The target is a bacterial toxin of the RelE/ParE family, from a type II toxin-antitoxin system.

Target sequence: MIYKNKAFTRFARQQRISDLALCEAVERAERGLVDADLGGGVIKQRIARPGAGRSGGFRSIVLFRTADRAFFVYGFAKNERENIRDDELTAFRLLASELLAYTREQLQTAQEAGILIEVACPPSAEVENLA

Starting nanobody sequence: EVQLVESGGGLVQPGGSLTLSCAASGSDFEPIIMAWYRQAPGKKRELVAGIAVLYLTNYMDSVKGRFTISRDNAKNSVYLQMNSLRAEDTAVYYCAAAVIELGGTSRLGHYWGQGTLVTVSS

Every structure and binding effect described here is computed rather than measured.

## Candidate 1: position 53

What happens with V to I at position 53, where the binder's CDR2 valine only grazes target L95, E98, L99, Y102 and I115? Predicted affinity is essentially unchanged, so the starting design remains the parent sequence, on which the next candidate is built. Isoleucine rests against all of these but Y102, yet the closer contact brings no clear benefit.

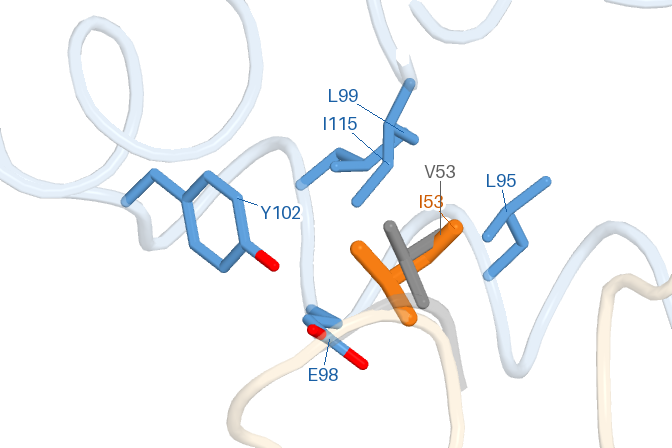
V to I at position 53 beside target L95, E98, L99 and I115, with the old side chain gray, the new one orange and target residues blue. These views use one predicted model apiece and draw its polar contacts as dashes; the text goes by what most predictions agree on, which may be fewer bonds.

## Candidate 2: positions 107, 108 and 110

In CDR3, R107 brushes target Y74, L108 hydrogen-bonds through its backbone to Y74 and contacts Y74, E88 and F92, and H110 hydrogen-bonds to target D87. What follows from R to F at position 107, L to Y at position 108 and H to S at position 110?

The modelled interaction gets weaker, and the changes are dropped. No reliable binding pose emerges, and the effects of the three changes cannot be separated.

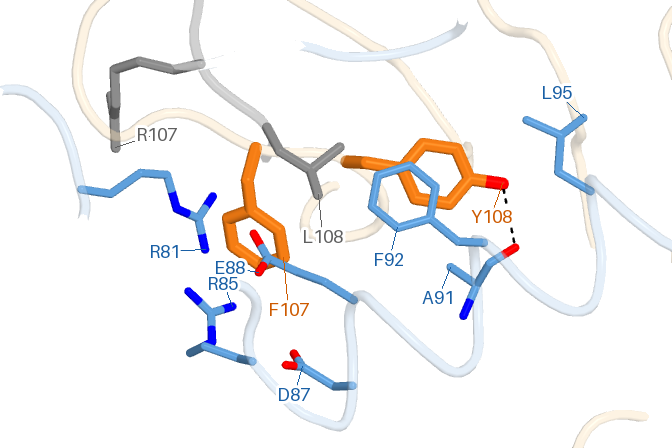
L to Y at position 108 and R to F at position 107, near target R85, D87, E88 and F92.

## Candidate 3: position 56

The binder's L56, in CDR2, lies against target S97 and E98, with a backbone hydrogen bond to E98. Does L to K at position 56 make a difference?

The prediction comes out about level, and leucine stays. Lysine contacts target E98 and Y102, but the backbone bond is gone and no salt bridge appears. Neighbouring opposite charges do not necessarily pair.

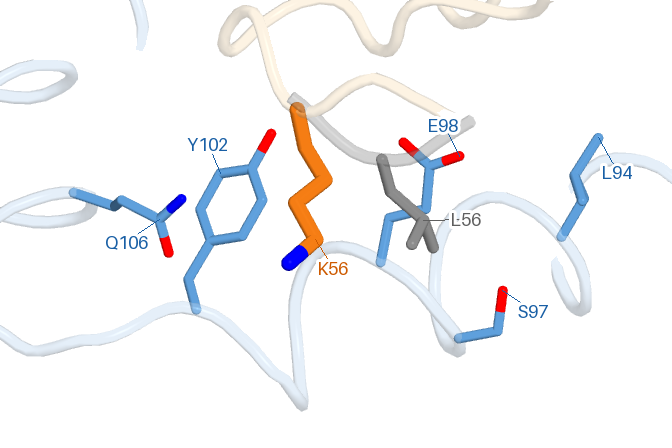
L to K at position 56, with target S97, E98 and Y102.

## Candidate 4: position 110

How does the complex respond to H to D at position 110, replacing the CDR3 histidine that touches and hydrogen-bonds to target D87? Predicted affinity decreases, so histidine is kept. The candidate cannot be placed with confidence, but an aspartate would plausibly repel the similarly charged D87.

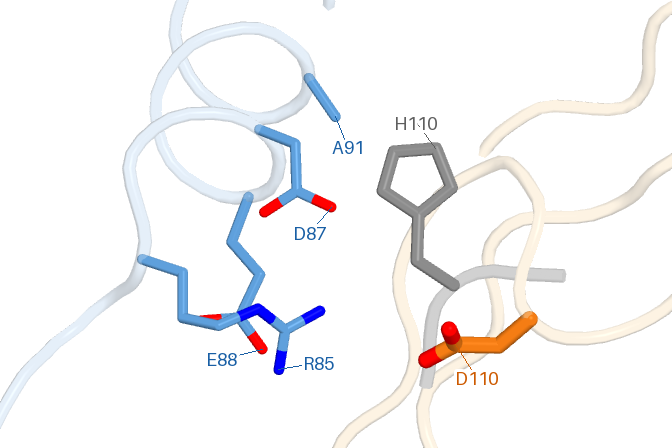
H to D at position 110, near target R85, D87 and E88.

## Candidate 5: positions 56, 102 and 106

Binder L56 meets target S97 and E98. In CDR3, L102 contacts target A7 and R10, its backbone bonding to R10, while S106 skims target F11, Y74 and G75. What comes of L to K at position 56, L to G at position 102 and S to P at position 106?

This candidate comes out behind in the prediction and is set aside, with no dependable pose. Since the lysine alone is neutral, suspicion falls on glycine and proline, which can both reshape a loop.

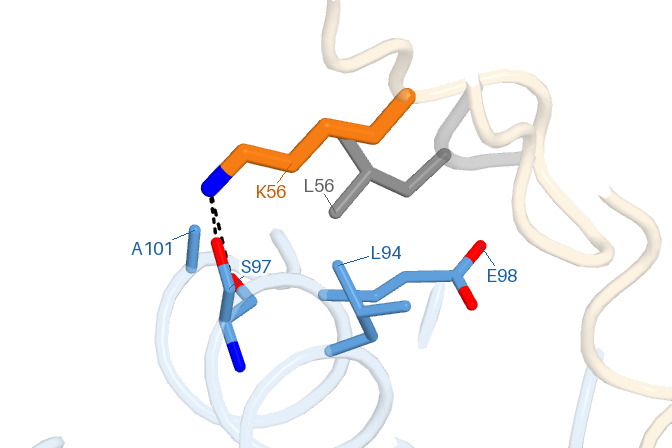
L to K at position 56, beside target L94, S97 and E98.

## Candidate 6: positions 52, 53 and 100

In CDR2, A52 and V53 sit loosely by target L95 and E98, while I100 in CDR3 leans on target A7 and Y74. What is the effect of A to H at position 52, V to N at position 53 and I to F at position 100?

The combination is predicted to destabilize the complex and is not kept. Its geometry is uncertain. Polar groups may suit the target's leucine-rich helix poorly, or phenylalanine may crowd its site.

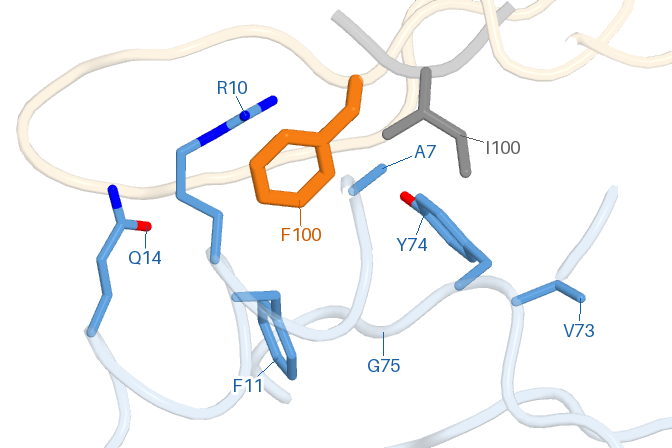
I to F at position 100, among target A7, F11 and Y74.

## Candidate 7: position 30

The binder's E30, in CDR1, touches target N5, K6 and A7 and hydrogen-bonds to the backbone of the last two. What does E to Y at position 30 do?

The modelled interaction weakens, and glutamate stays. There is no trustworthy pose to inspect, but a carboxylate suits the exposed backbone NH groups at the start of a helix, a role tyrosine probably cannot fill.

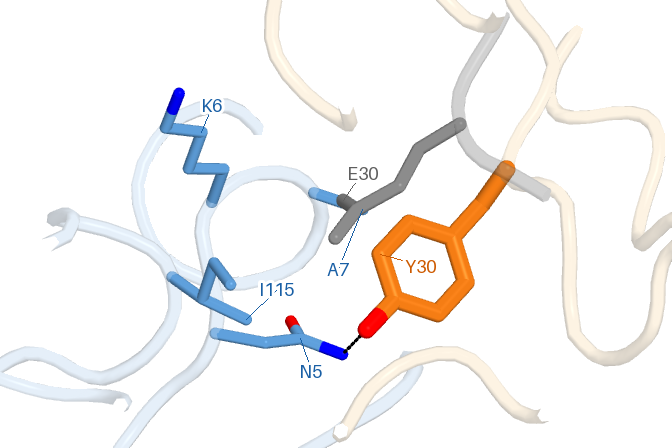
E to Y at position 30, next to target N5, K6 and A7.

## Candidate 8: positions 55, 102 and 106

In CDR2, Y55 contacts target Y102 and Q106 and bonds through its backbone to target E98. Binder L102 meets target A7 and R10, and binder S106 hardly reaches target F11, Y74 and G75. Where do Y to F at position 55, L to M at position 102 and S to L at position 106 lead?

Predicted affinity increases greatly, and this becomes the parent sequence. F55 keeps the old contacts and adds target T109. M102 still meets A7 and R10, though without the backbone bond to R10. L106 nestles against target A7, F11 and Y74 and makes a backbone hydrogen bond to Y74.

Elsewhere, the binder's framework N73 reaches target I115 and its T105 bonds to target E80, while its I32 and L108 lose target F92, and L108 also stops packing against Y74. Covering the aromatic patch with L106 is an attractive explanation, but no change is tested alone.

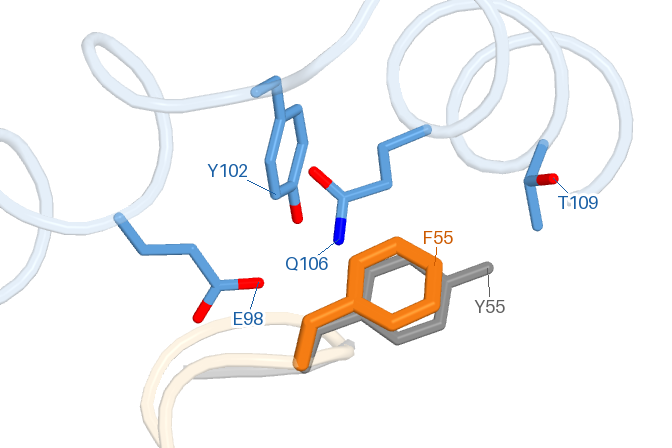
Y to F at position 55, with target E98, Y102, Q106 and T109.

## Candidate 9: position 108

In this parent sequence, L108 rests on target E88. How does L to N at position 108 fare?

It falls far behind in the prediction and is discarded. No convincing pose is found. Asparagine is close to leucine in size but polar, so leucine's nonpolar surface may be part of what this site needs.

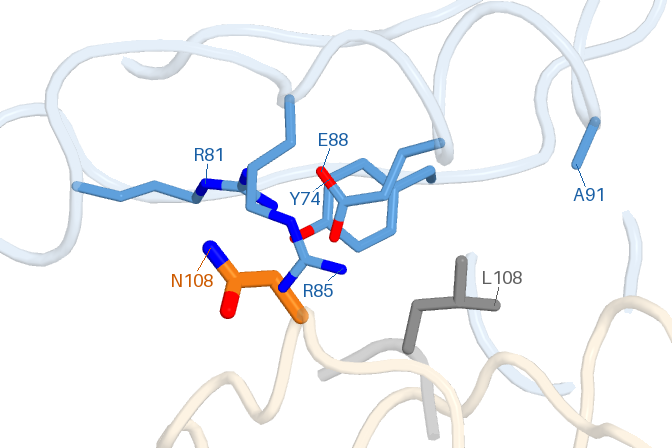
L to N at position 108, near target Y74, R85 and E88.

## Candidate 10: positions 53, 56 and 102

Binder V53 now contacts target E98, L99 and I115, binder L56 holds target E98, and binder M102 meets target A7 and R10. What about V to L at position 53, L to K at position 56 and M to E at position 102?

The modelled interaction gets much weaker, and the parent sequence stands. Glutamate might seem a natural partner for R10, but the pose is unresolved, so contacts cannot identify the cause.

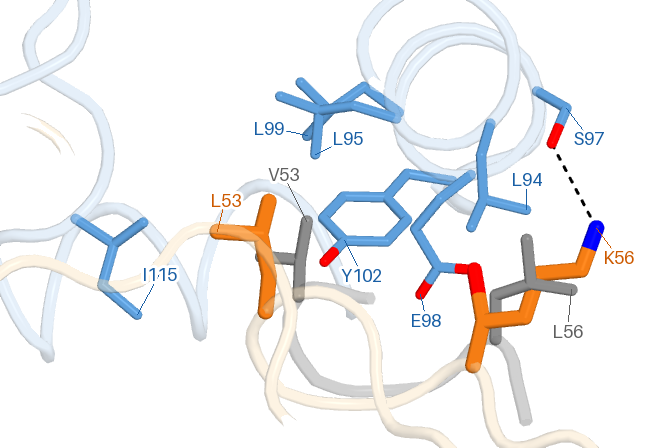
V to L at position 53 and L to K at position 56, along target L95, S97, E98 and L99.

## Candidate 11: position 105

What results from T to R at position 105, where the CDR3 threonine touches and hydrogen-bonds to target E80? The change is predicted to stabilize the complex and joins the parent sequence. Arginine forms a salt bridge with E80, and binder H110 regains its hydrogen bond to target D87. A long, positive side chain probably complements this acidic loop residue better than a short, neutral one.

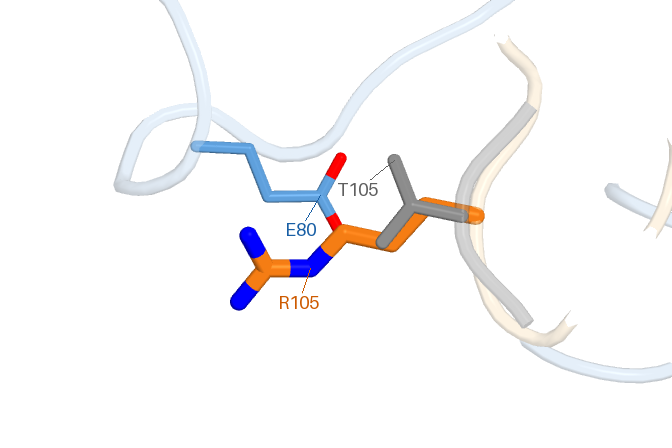
T to R at position 105, with target E80.

## Candidate 12: position 108

Binder L108 now contacts target E88 and makes backbone hydrogen bonds to target Y74 and R85. Does L to I at position 108 matter?

Predicted affinity decreases sharply, so leucine remains. Isoleucine touches target Y74, E88 and F92, but the backbone bonds disappear, as does the salt bridge from binder R105 to target E80. Branching closer to the backbone may shift the loop, costing more than the added packing returns.

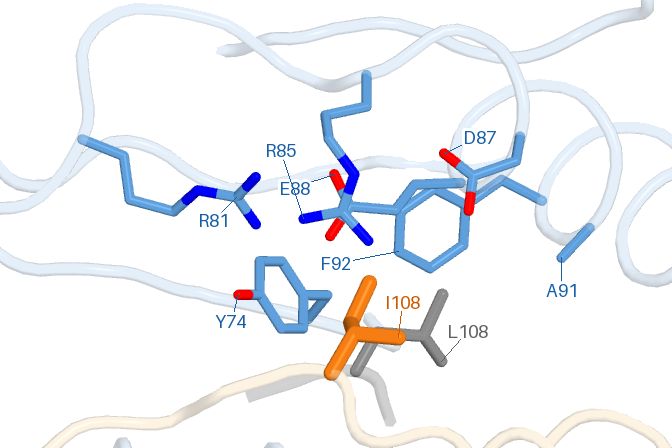
L to I at position 108, among target Y74, R85, E88 and F92.

## Candidate 13: positions 30, 100 and 108

Binder E30 bonds to the target backbone at K6 and A7, I100 contacts target A7 and Y74, and L108 engages target Y74, R85 and E88. How do E to S at position 30, I to Q at position 100 and L to Y at position 108 play out?

They are predicted to destabilize the complex severely, and none is retained. The binder has no well-defined placement, perhaps because several established contacts are disturbed at once.

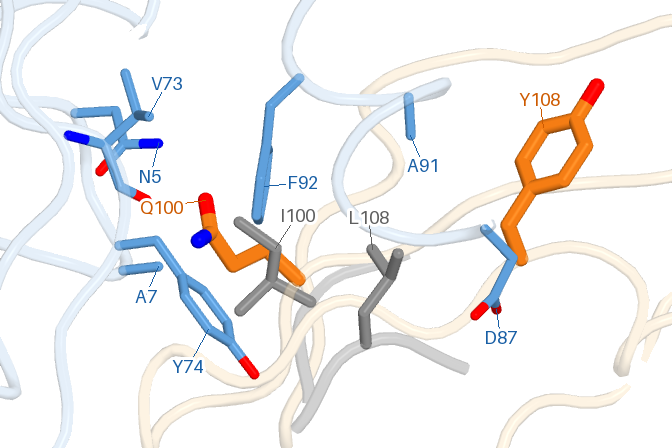
L to Y at position 108 and I to Q at position 100, overlaid on the parent's pose near target A7, Y74 and F92.

## Candidate 14: position 52

The small A52 in CDR2 makes only glancing contact with target L94 and E98. What does A to V at position 52 bring?

This candidate comes out ahead in the prediction and becomes the parent sequence. Valine sits against both residues, likely filling space that alanine leaves open. Binder F55 adds packing against target E98, and binder N73 bonds to the backbone of target A113, although R105 loses its salt bridge to target E80.

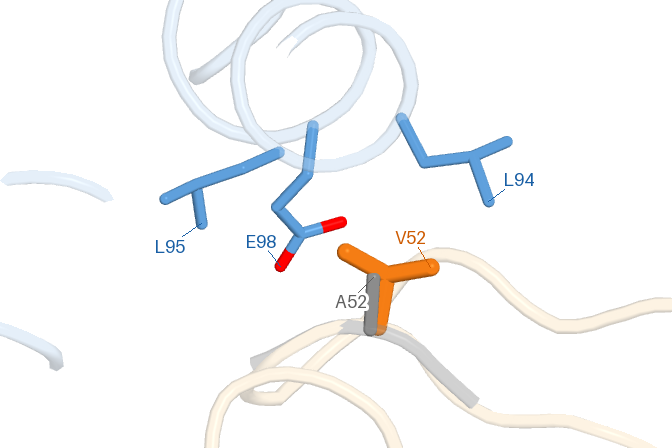
A to V at position 52, beside target L94, L95 and E98.

## Candidate 15: positions 104, 106 and 110

In CDR3, G104 grazes target Q14, L106 covers target A7, F11 and Y74, and H110 bonds to target D87. What happens with G to L at position 104, L to I at position 106 and H to K at position 110?

The modelled interaction becomes far weaker, and the changes are left behind. With no reliable pose the cause stays open, though losing glycine's flexibility or leucine's shape could distort the loop.

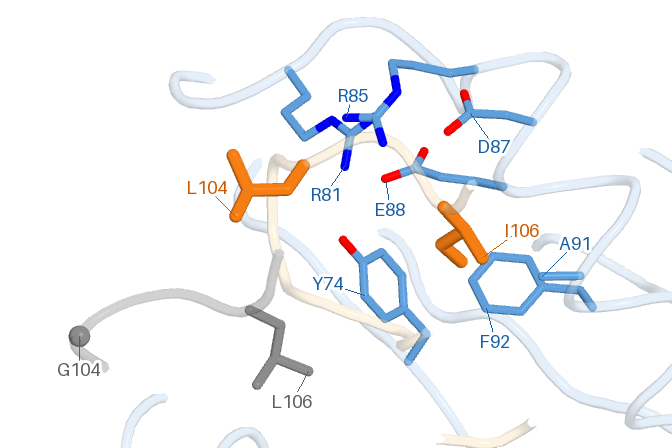
L to I at position 106 and G to L at position 104, overlaid on the parent's pose with target Y74, R81 and R85.

## Candidate 16: positions 56, 105 and 110

Binder L56 lies on target S97 and E98, R105 on target E80, and H110 bonds to target D87. What is the result of L to K at position 56, R to T at position 105 and H to D at position 110?

Predicted affinity drops steeply, and the parent sequence is kept. K56 retains only the backbone bond to E98, T105 merely brushes target Y74, and D110 finds no stable partner. CDR3 gains contacts elsewhere, but CDR1 and CDR2 lose some. The earlier single changes point to positions 105 and 110 as the likelier causes.

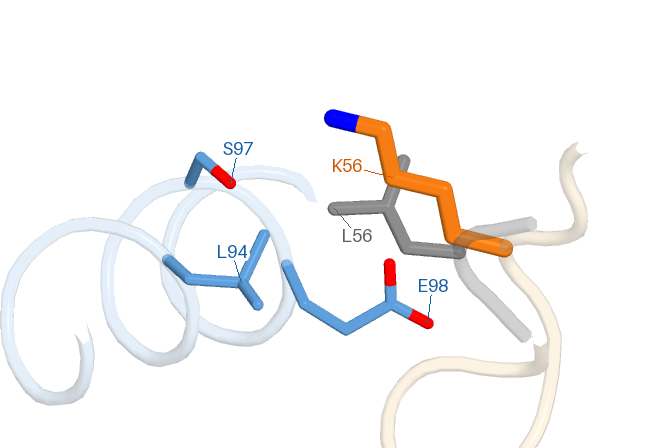
L to K at position 56, near target L94, S97 and E98.

## Candidate 17: position 52

How does V to H at position 52 turn out, given that the binder's valine rests on target L94 and E98? It lands far behind in the prediction, and valine stays. The pose is uncertain, but comparing alanine, valine and histidine suggests room for a modest nonpolar group and not for a larger, polar ring.

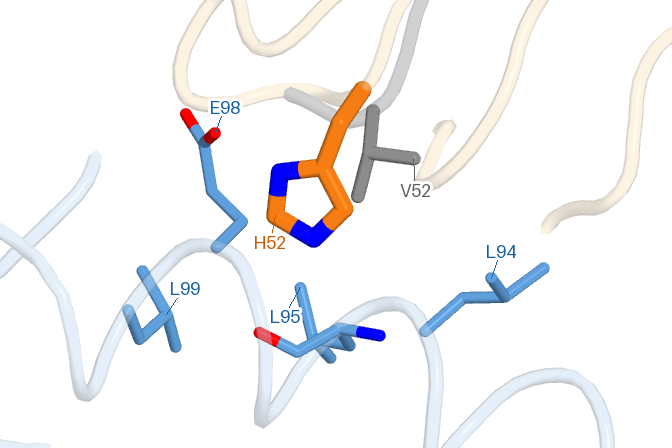
V to H at position 52, overlaid on the parent's pose by target L94, L95, E98 and L99.

## Candidate 18: position 108

Binder L108 touches target E88, with backbone bonds to target Y74 and R85. What does L to R at position 108 do?

The change is predicted to destabilize the complex greatly and is rejected. Arginine only skims target D87, and binder R105 leaves target E80 and lies near the like-charged target R85. Binder I33 and F55 also lose contacts, suggesting that the long, charged side chain unsettles the wider interface.

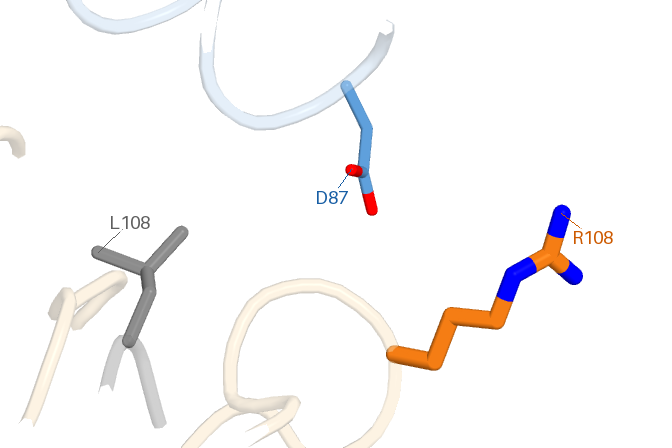
L to R at position 108 near target D87, with the parent binder overlaid on the new pose.

## What the predictions favor

The best design is candidate 14, far ahead of the start in the prediction. It carries V52, F55, M102, R105 and L106, and its interface is modelled with confidence.

Final sequence: EVQLVESGGGLVQPGGSLTLSCAASGSDFEPIIMAWYRQAPGKKRELVAGIVVLFLTNYMDSVKGRFTISRDNAKNSVYLQMNSLRAEDTAVYYCAAAVIEMGGRLRLGHYWGQGTLVTVSS

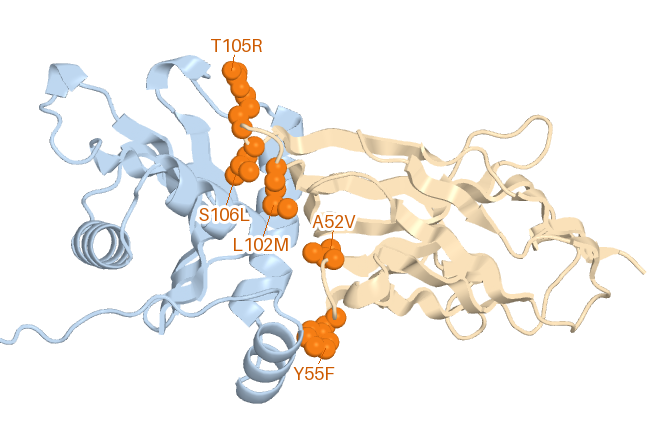
The whole final complex, with the target pale blue, the binder pale orange and side chains that differ from the start as orange spheres.

In CDR1, the predictions favor keeping the acidic residues: D28 pairs with target R10, and E30 bonds to the target backbone at K6 and A7. The binder's nonpolar I32 and I33 cover target A91, L94 and L95.

In CDR2, they favor nonpolar side chains around target E98, which is held by the backbone of binder positions 54 to 56. Position 52 does best with a compact valine, while isoleucine at 53 or lysine at 56 offers no clear gain.

In CDR3, they favor nonpolar I100 and L106 on the target patch formed by A7, F11 and Y74, although the benefit of L106 cannot be separated from that of F55 and M102. Arginine at 105 suits target E80, even if the salt bridge does not persist, and histidine at 110 suits target D87. Position 108 appears to need leucine's particular shape, since even isoleucine fares much worse.

The predictions argue against replacing L108, and against tyrosine at 30, histidine at 52 or aspartate at 110. Added packing seems most useful when it leaves the backbone hydrogen bonds in place.